# Designing an antibody Fv against an ArnR1-like winged helix protein

The target is an ArnR1-like winged helix-turn-helix domain-containing protein from Nitrosopumilus.

Target sequence: MYERSKHPRKGKYLNYEKIILEFLIKQEDDVTAVTIRIHTKISKSSFYEVLGRLRYYGYVDWIGEPQDWTSFVGITQKGKNYLKKFLLG

Starting Fv, numbered sequentially along each chain: VH: EVQLLESGGGLVQPGGSLRLSCAASGLTISTYPMTWVRQAPGKGLEWVSGIDVEEGKTYYADSVKGRFTISRDNSKNTLYLQMNSLRAEDTAVYYCAKLADPSLHIEYWGQGTLVTVSS VL: DIQMTQSPSSLSASVGDRVTITCRSSQGIRKYLAWYQQKPEKAPQSLIYAASRLQSGVPSRFSGSGSGTDFTLTISNLQPEDFATYYCQQVLSSSFTFGGGTKVEIK

Structure prediction before any mutation:
Amino acid sequence: MYERSKHPRKGKYLNYEKIILEFLIKQEDDVTAVTIRIHTKISKSSFYEVLGRLRYYGYVDWIGEPQDWTSFVGITQKGKNYLKKFLLG
Amino acid sequence: EVQLLESGGGLVQPGGSLRLSCAASGLTISTYPMTWVRQAPGKGLEWVSGIDVEEGKTYYADSVKGRFTISRDNSKNTLYLQMNSLRAEDTAVYYCAKLADPSLHIEYWGQGTLVTVSS
Amino acid sequence: DIQMTQSPSSLSASVGDRVTITCRSSQGIRKYLAWYQQKPEKAPQSLIYAASRLQSGVPSRFSGSGSGTDFTLTISNLQPEDFATYYCQQVLSSSFTFGGGTKVEIK
Repeated sequence: MYERSKHPRKGKYLNYEKIILEFLIKQEDDVTAVTIRIHTKISKSSFYEVLGRLRYYGYVDWIGEPQDWTSFVGITQKGKNYLKKFLLG
Repeated sequence: EVQLLESGGGLVQPGGSLRLSCAASGLTISTYPMTWVRQAPGKGLEWVSGIDVEEGKTYYADSVKGRFTISRDNSKNTLYLQMNSLRAEDTAVYYCAKLADPSLHIEYWGQGTLVTVSS
Repeated sequence: DIQMTQSPSSLSASVGDRVTITCRSSQGIRKYLAWYQQKPEKAPQSLIYAASRLQSGVPSRFSGSGSGTDFTLTISNLQPEDFATYYCQQVLSSSFTFGGGTKVEIK
């Protein structure tokens, strides 16, 4: 299980969370992690770190092999609420 | 329109080598996961190998690991399967395939190229 | 690897029939299952993805259902062009395992 990071939240990580969740909320169905990364243009290392945080907090449901092309991601209701209250304001 | 065109199949002796090519048009192969699937005569479908987007992380079925190498040349928009140490059980039609971008099912299949391994 | 067990291996049916093909996975794969149709001497074609979604251009007489470990493909009002072999595939694991196939033959 991915544990919550103790690092201070950085501005670019908040921006990456917003970008990923905004992309996901527009999708009609789950999408692969690779699809999200390609369309959001976030670097591989930052992308998977941020996606792991979103999964840990329950904002996304991430199924399959993490790090690989065969993993599916969907936004949760908690993730939708978070996007409204904390990122879009 | 997406097209996938395989070539390079043929008759080869056991222990021999072949390189299969899959020329793509209507898509940029570096932006999608690509895979090879084979079908032995009269048999079902068997996944062989896959290659991830951009960085090219590669995956292999246990039956071909260490003998086959998937690769791509982005400047030619072409996927390859290098097949070494071929065995009779590798005899099959080999399909190049593009995975769909969000469901991961095979959205487009090539027409296949026949590899026959026979002494 | 996730094993995919498809049944029956073959069936005979008449035009107009309703046929059902099953696919079982050895582990839960949620909805991450696809169905393909293959006619003799042709490449397979995509039929259904995400267990129940029709690929563009596929007639509505085809339907898929199931989640977890048990899945079905149903063809209502079977047509002459539907006599083919059908394969399921799990797409959750990177091994992308196929079922053994079901040949649908004319009675």

All structures and binding outcomes here are computed predictions, not measurements.

## 1. Heavy-chain L99V

The first candidate shortens L99 in CDR-H3. The starting design has no reliable docking position, so this leucine has no assignable contacts. Predicted binding is essentially unchanged, and the placement stays uncertain. The starting design remains the incumbent, the best so far.

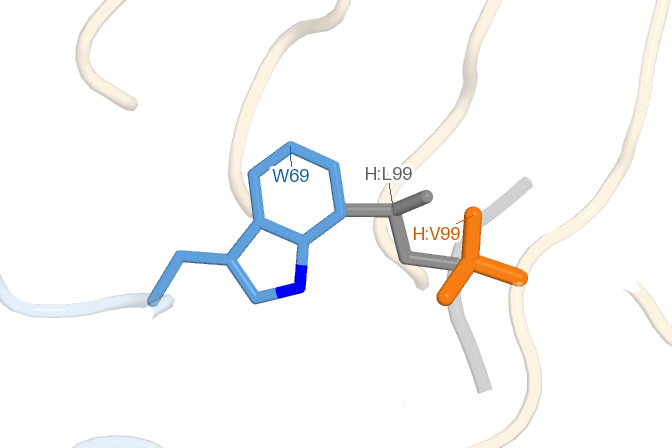
Heavy-chain L99V with target W69, showing the old side chain in gray, the new one in orange and the target in blue. Only one of the repeated predictions is pictured each time, with dashes for its possible hydrogen bonds; the discussion ignores those that don't recur across predictions.

## 2. Light-chain Y32H

Histidine replaces Y32 in CDR-L1, whose partners are likewise unknown. The candidate is level with the incumbent by the score and is set aside. The smaller polar ring leaves the docking unresolved.

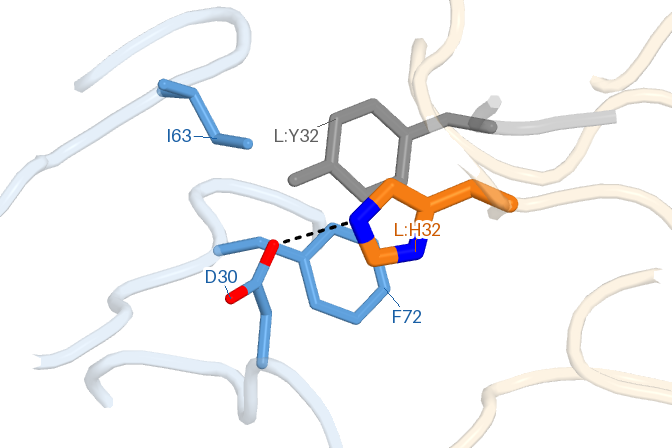
Light-chain Y32H with target D30, I63 and F72.

## 3. Light-chain Y32L

The same tyrosine now becomes leucine. The modelled interaction gets much stronger, and this candidate becomes the incumbent. The Fv now docks convincingly, with L32 against F72 on a target strand. A compact aliphatic side chain probably fits beside that phenyl ring better than tyrosine or histidine does.

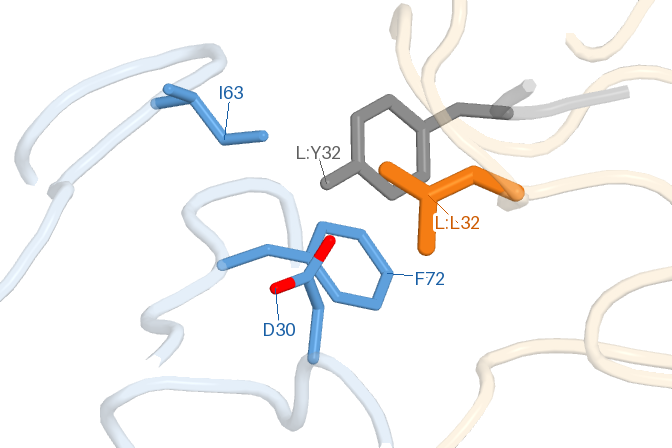
Light-chain Y32L with target D30, I63 and F72.

## 4. Light-chain R53Y

Tyrosine replaces R53 in CDR-L2, which forms salt bridges with target E28 and D29 and rests against D29. The substitution is predicted to destabilize the complex severely and is dropped. The docking becomes uncertain again, suggesting that a positive charge facing this acidic loop helps anchor the Fv.

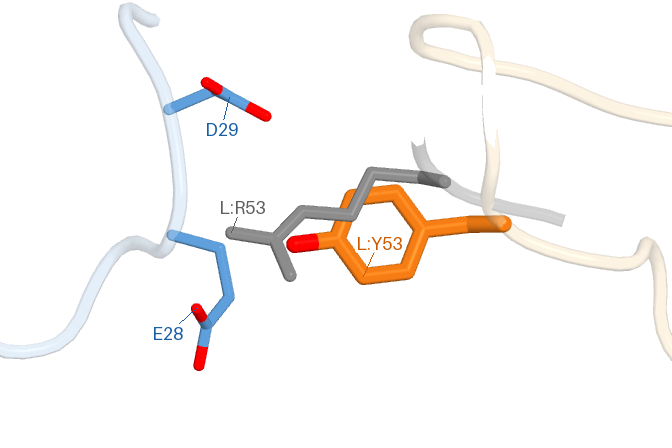
Light-chain R53Y with target E28 and D29.

## 5. Heavy-chain P102K

Lysine replaces P102 in CDR-H3, which lies against target V31 and shares a backbone-to-backbone hydrogen bond with T32. The result is a far better predicted binder and the new incumbent. K102 keeps those interactions, hydrogen-bonds to Q27 and contacts T35, while heavy-chain Y59 settles against target D68. Lysine's reach likely helps: its methylenes cover the surface and its amine finds a polar partner.

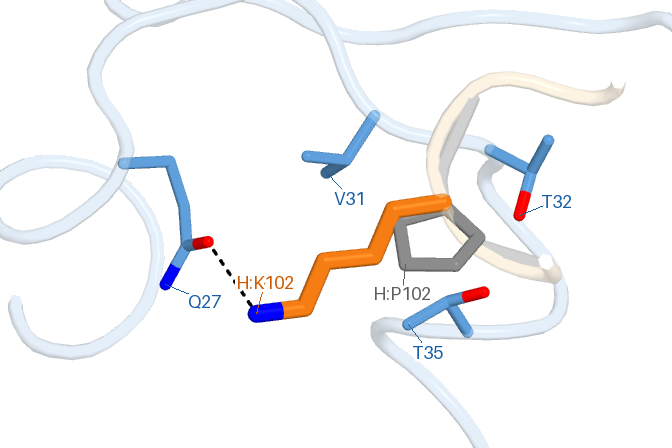
Heavy-chain P102K with target Q27, V31, T32 and T35.

## 6. Heavy-chain M34R

M34 in CDR-H1, which only grazes target W69, becomes arginine. The modelled interaction is about as strong as before, and the incumbent stands. R34 finds no lasting partner, so this position seems peripheral.

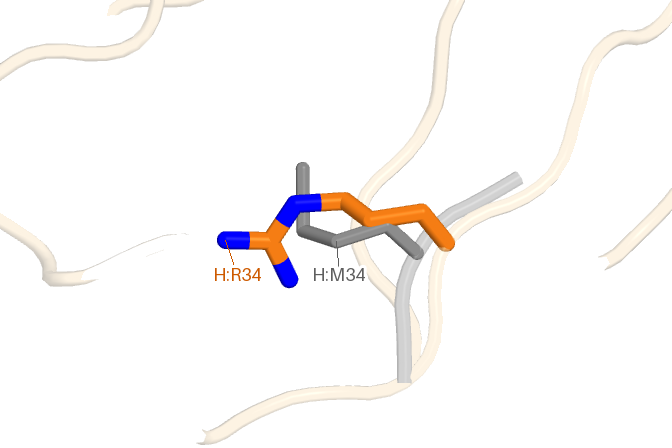
Heavy-chain M34R, with no target residue near enough to draw.

## 7. Heavy-chain G50F

This candidate puts phenylalanine at G50 in CDR-H2, another residue at the fringe of target W69. Predicted binding hardly moves, so glycine stays. F50 and heavy-chain V53 now meet W69, and light-chain R30 leans on target D61. However, heavy-chain Y59 and L99 and light-chain F96 lose their packing against W69. The new ring appears to trade one set of contacts for another.

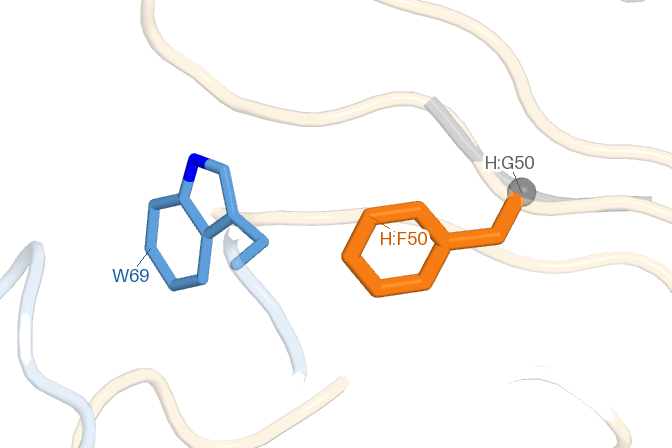
Heavy-chain G50F with target W69.

## 8. Heavy-chain K57Q

Glutamine replaces K57 in CDR-H2, the salt-bridge partner of target D68. The candidate ties with the incumbent by the score and is not kept. Q57 makes no persistent contact, which suggests that the bridge contributes little.

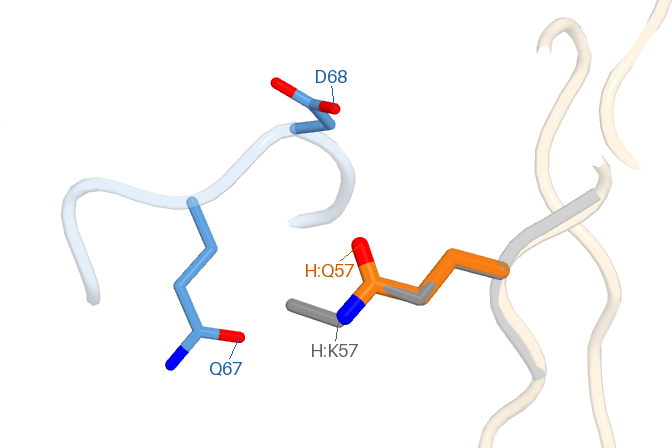
Heavy-chain K57Q with target Q67 and D68.

## 9. Light-chain L92V

L92 in CDR-L3 touches target I63 and G64 and has a backbone hydrogen bond to T70. Trimming it to valine has no clear effect on predicted stability, and leucine stays. V92 keeps the hydrogen bond but loses the packing. Heavy-chain E54 also leaves target I38, and the bridge from heavy-chain K57 to D68 opens. These contacts appear dispensable.

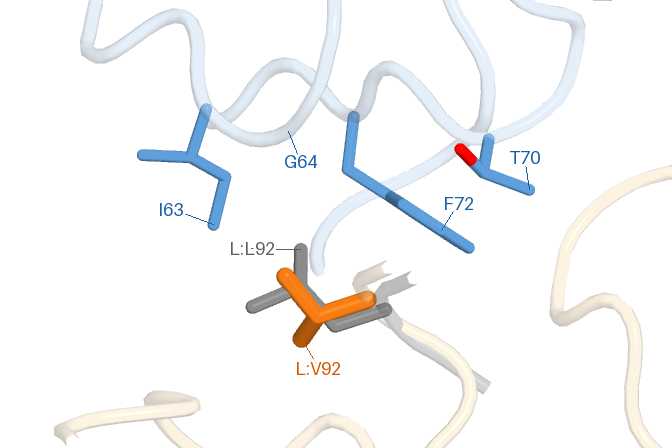
Light-chain L92V with target I63, G64, T70 and F72.

## 10. Heavy-chain K102N

Asparagine replaces K102, which bonds to target Q27 and the T32 backbone and lies across V31 and T35. This is predicted to weaken binding, so lysine is retained. N102 preserves all but the Q27 bond, while heavy-chain E54 loses touch with target I38. Proline also lacks the Q27 bond, supporting the idea that lysine's length and amine matter.

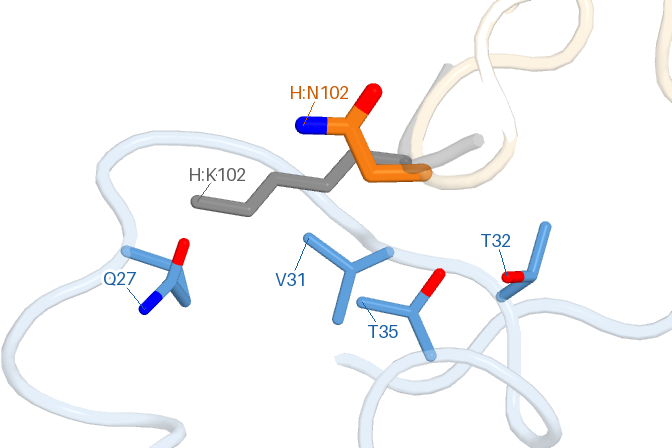
Heavy-chain K102N with target Q27, V31, T32 and T35.

## 11. Heavy-chain E54T

E54 in CDR-H2, which pairs with R37 and touches I38 on a target helix, becomes threonine. The modelled interaction holds steady, and the incumbent is unchanged. T54 sits against V34 and I38, while neighboring heavy-chain E55 takes up the salt bridge to R37, plausibly compensating for the lost charge.

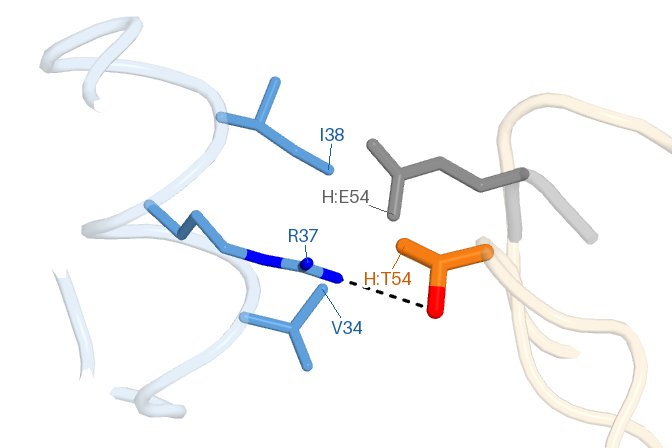
Heavy-chain E54T with target V34, R37 and I38.

## 12. Heavy-chain K57S

Serine now replaces the lysine that pairs with target D68. The candidate is neither a better nor a poorer predicted binder and is set aside. Like glutamine, serine holds no stable contact, again implying that the bridge is optional.

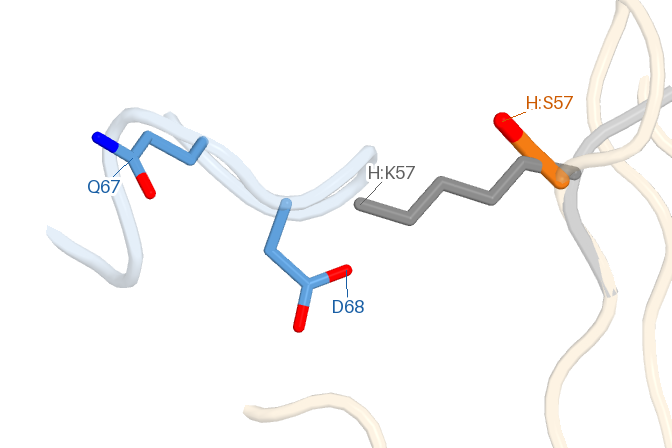
Heavy-chain K57S with target Q67 and D68.

## 13. Light-chain L32F

Phenylalanine replaces L32, the leucine resting on target F72. The candidate is inferior by the score, and leucine stays. F32 touches D30 and I63 as well as F72, so broader contact need not mean better fit. Tyrosine, histidine and phenylalanine all fall short of leucine, suggesting that the site prefers a branched aliphatic shape to a flat ring.

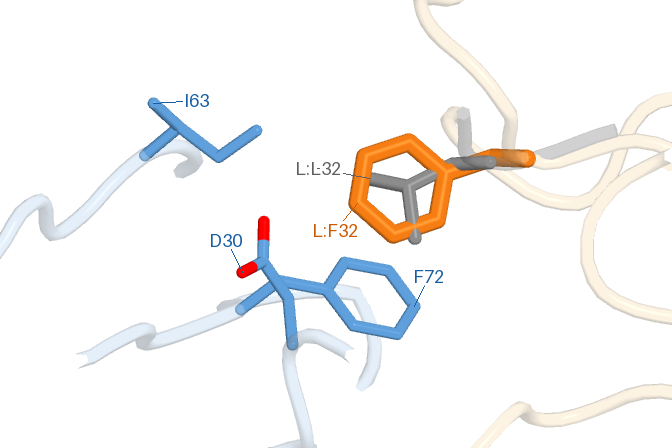
Light-chain L32F with target D30, I63 and F72.

## 14. Light-chain A50V

A50 in CDR-L2, which abuts target D29, grows to valine. Predicted stability is much the same, so alanine remains. V50 meets the same aspartate and gains no new partner, while heavy-chain K57 loses its bridge to D68. The extra bulk seems merely tolerated.

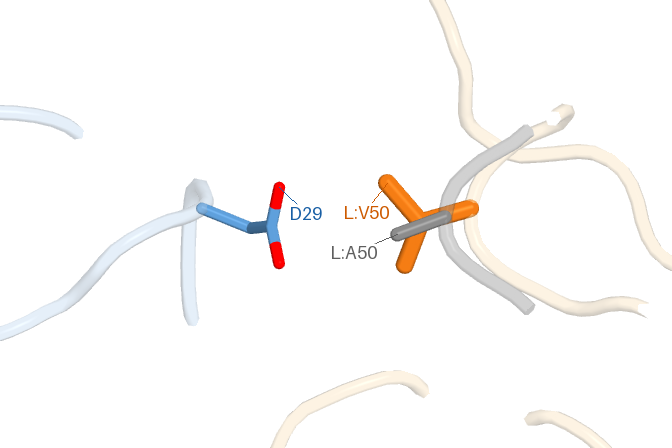
Light-chain A50V with target D29.

## 15. Heavy-chain D101E

Glutamate replaces D101 in CDR-H3, which has backbone hydrogen bonds with target T32 and T35. The modelled interaction shows no real change, and aspartate is kept. E101 retains the bonds and adds packing against T35. Bonds made through the backbone may explain why side-chain length matters little.

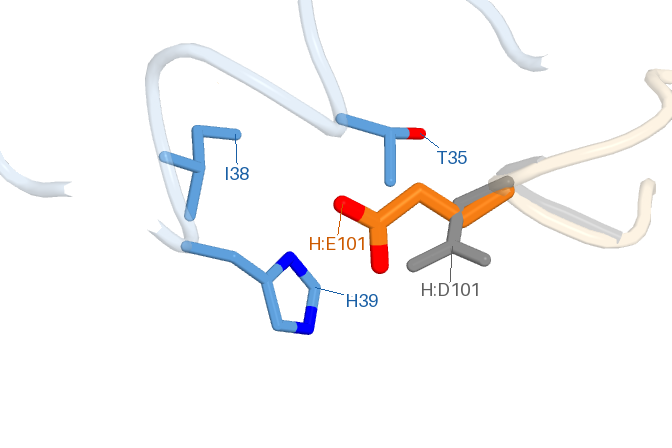
Heavy-chain D101E with target T35, I38 and H39.

## 16. Light-chain L92D

Aspartate replaces L92, which contacts target I63 and G64 and hydrogen-bonds to T70. This is predicted to destabilize the complex and is discarded. D92 only brushes T70, and light-chain R30 loses its salt bridge to target D61. Valine gave up the packing without penalty, so the likelier causes are the lost T70 bond and an ill-placed negative charge.

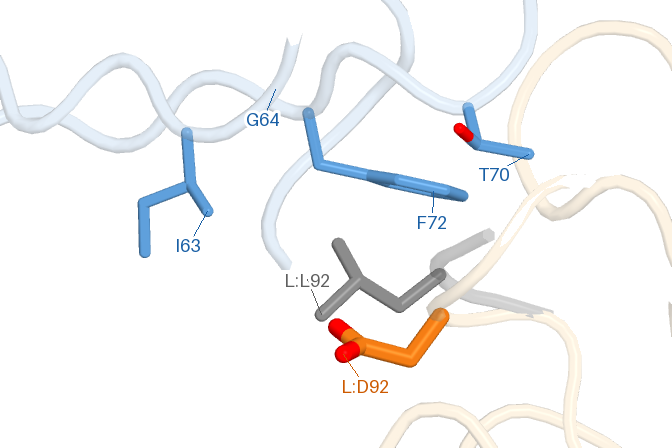
Light-chain L92D with target I63, G64, T70 and F72.

## 17. Heavy-chain L104F

L104 in CDR-H3, nestled among target T32, W69, T70 and F72, becomes phenylalanine. The modelled interaction gets weaker, and leucine stays. F104 touches the same residues. The bridge from heavy-chain K57 to D68 opens, but that was harmless in other candidates. The contacts do not explain the decline, though the ring may crowd the site.

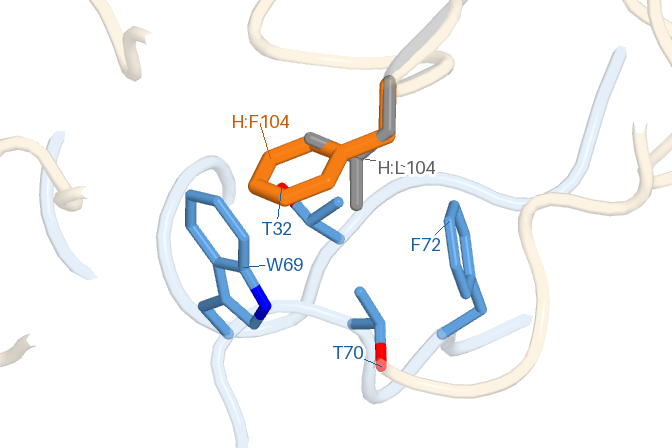
Heavy-chain L104F with target T32, W69, T70 and F72.

## 18. Heavy-chain Y59S

Serine replaces Y59 in CDR-H2, which hydrogen-bonds to target D68 and lies against D68 and W69. The substitution is predicted to strengthen binding, giving a new incumbent. S59 scarcely reaches W69. Heavy-chain K57 leaves D68 to rest on W69, close to the like-charged target K44. Heavy-chain E55 loses its bridge to K44, and E54 its contact with I38. These mostly lost contacts do not account for the gain; perhaps removing the ring lets the target's W69 loop settle more comfortably.

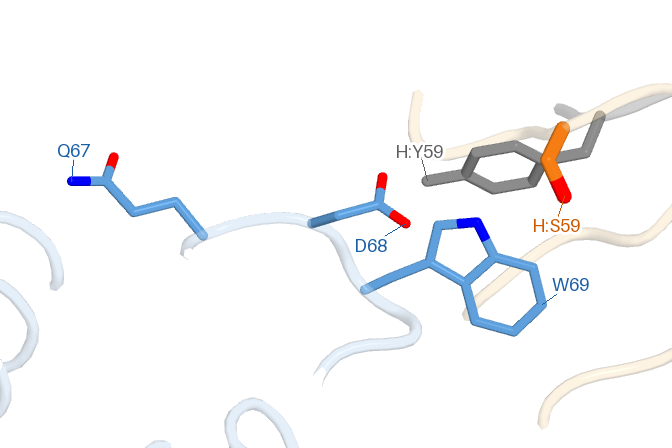
Heavy-chain Y59S with target Q67, D68 and W69.

## What the target wants from a binder

The best design carries light-chain Y32L and heavy-chain P102K and Y59S. It is a far better predicted binder than the starting Fv, with a confidently modelled interface.

Final sequence: VH: EVQLLESGGGLVQPGGSLRLSCAASGLTISTYPMTWVRQAPGKGLEWVSGIDVEEGKTSYADSVKGRFTISRDNSKNTLYLQMNSLRAEDTAVYYCAKLADKSLHIEYWGQGTLVTVSS VL: DIQMTQSPSSLSASVGDRVTITCRSSQGIRKLLAWYQQKPEKAPQSLIYAASRLQSGVPSRFSGSGSGTDFTLTISNLQPEDFATYYCQQVLSSSFTFGGGTKVEIK

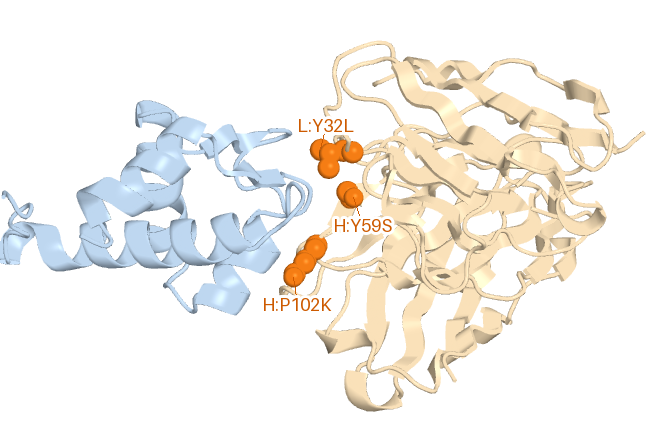
The final complex, with the target in pale blue, the binder in pale orange and side chains that differ from the start as orange spheres.

The predictions favor moderately sized hydrophobic side chains around target W69 and F72. Leucines at light-chain 32 and heavy-chain 104 meet F72, while heavy-chain P33, D52, K57, L99 and L104 and light-chain F96 surround W69. Beside this patch, serine is preferred to tyrosine at heavy-chain 59, and either leucine or valine suits light-chain 92.

They also favor long, positively charged side chains along the target's Q27 to D30 loop. Light-chain R53 pairs with E28 and D29, and heavy-chain K102 reaches Q27. Light-chain R30 bridges D30 and D61, although it was never substituted. Backbone hydrogen bonds at heavy-chain 101 and 102 hold CDR-H3 against target T32 and T35.

The predictions argue against rings at light-chain 32, phenylalanine at heavy-chain 104, aspartate at light-chain 92, and giving up light-chain R53 or heavy-chain K102. Heavy-chain 34, 54 and 57 appear permissive, and added contacts alone are a poor guide to a better predicted binder.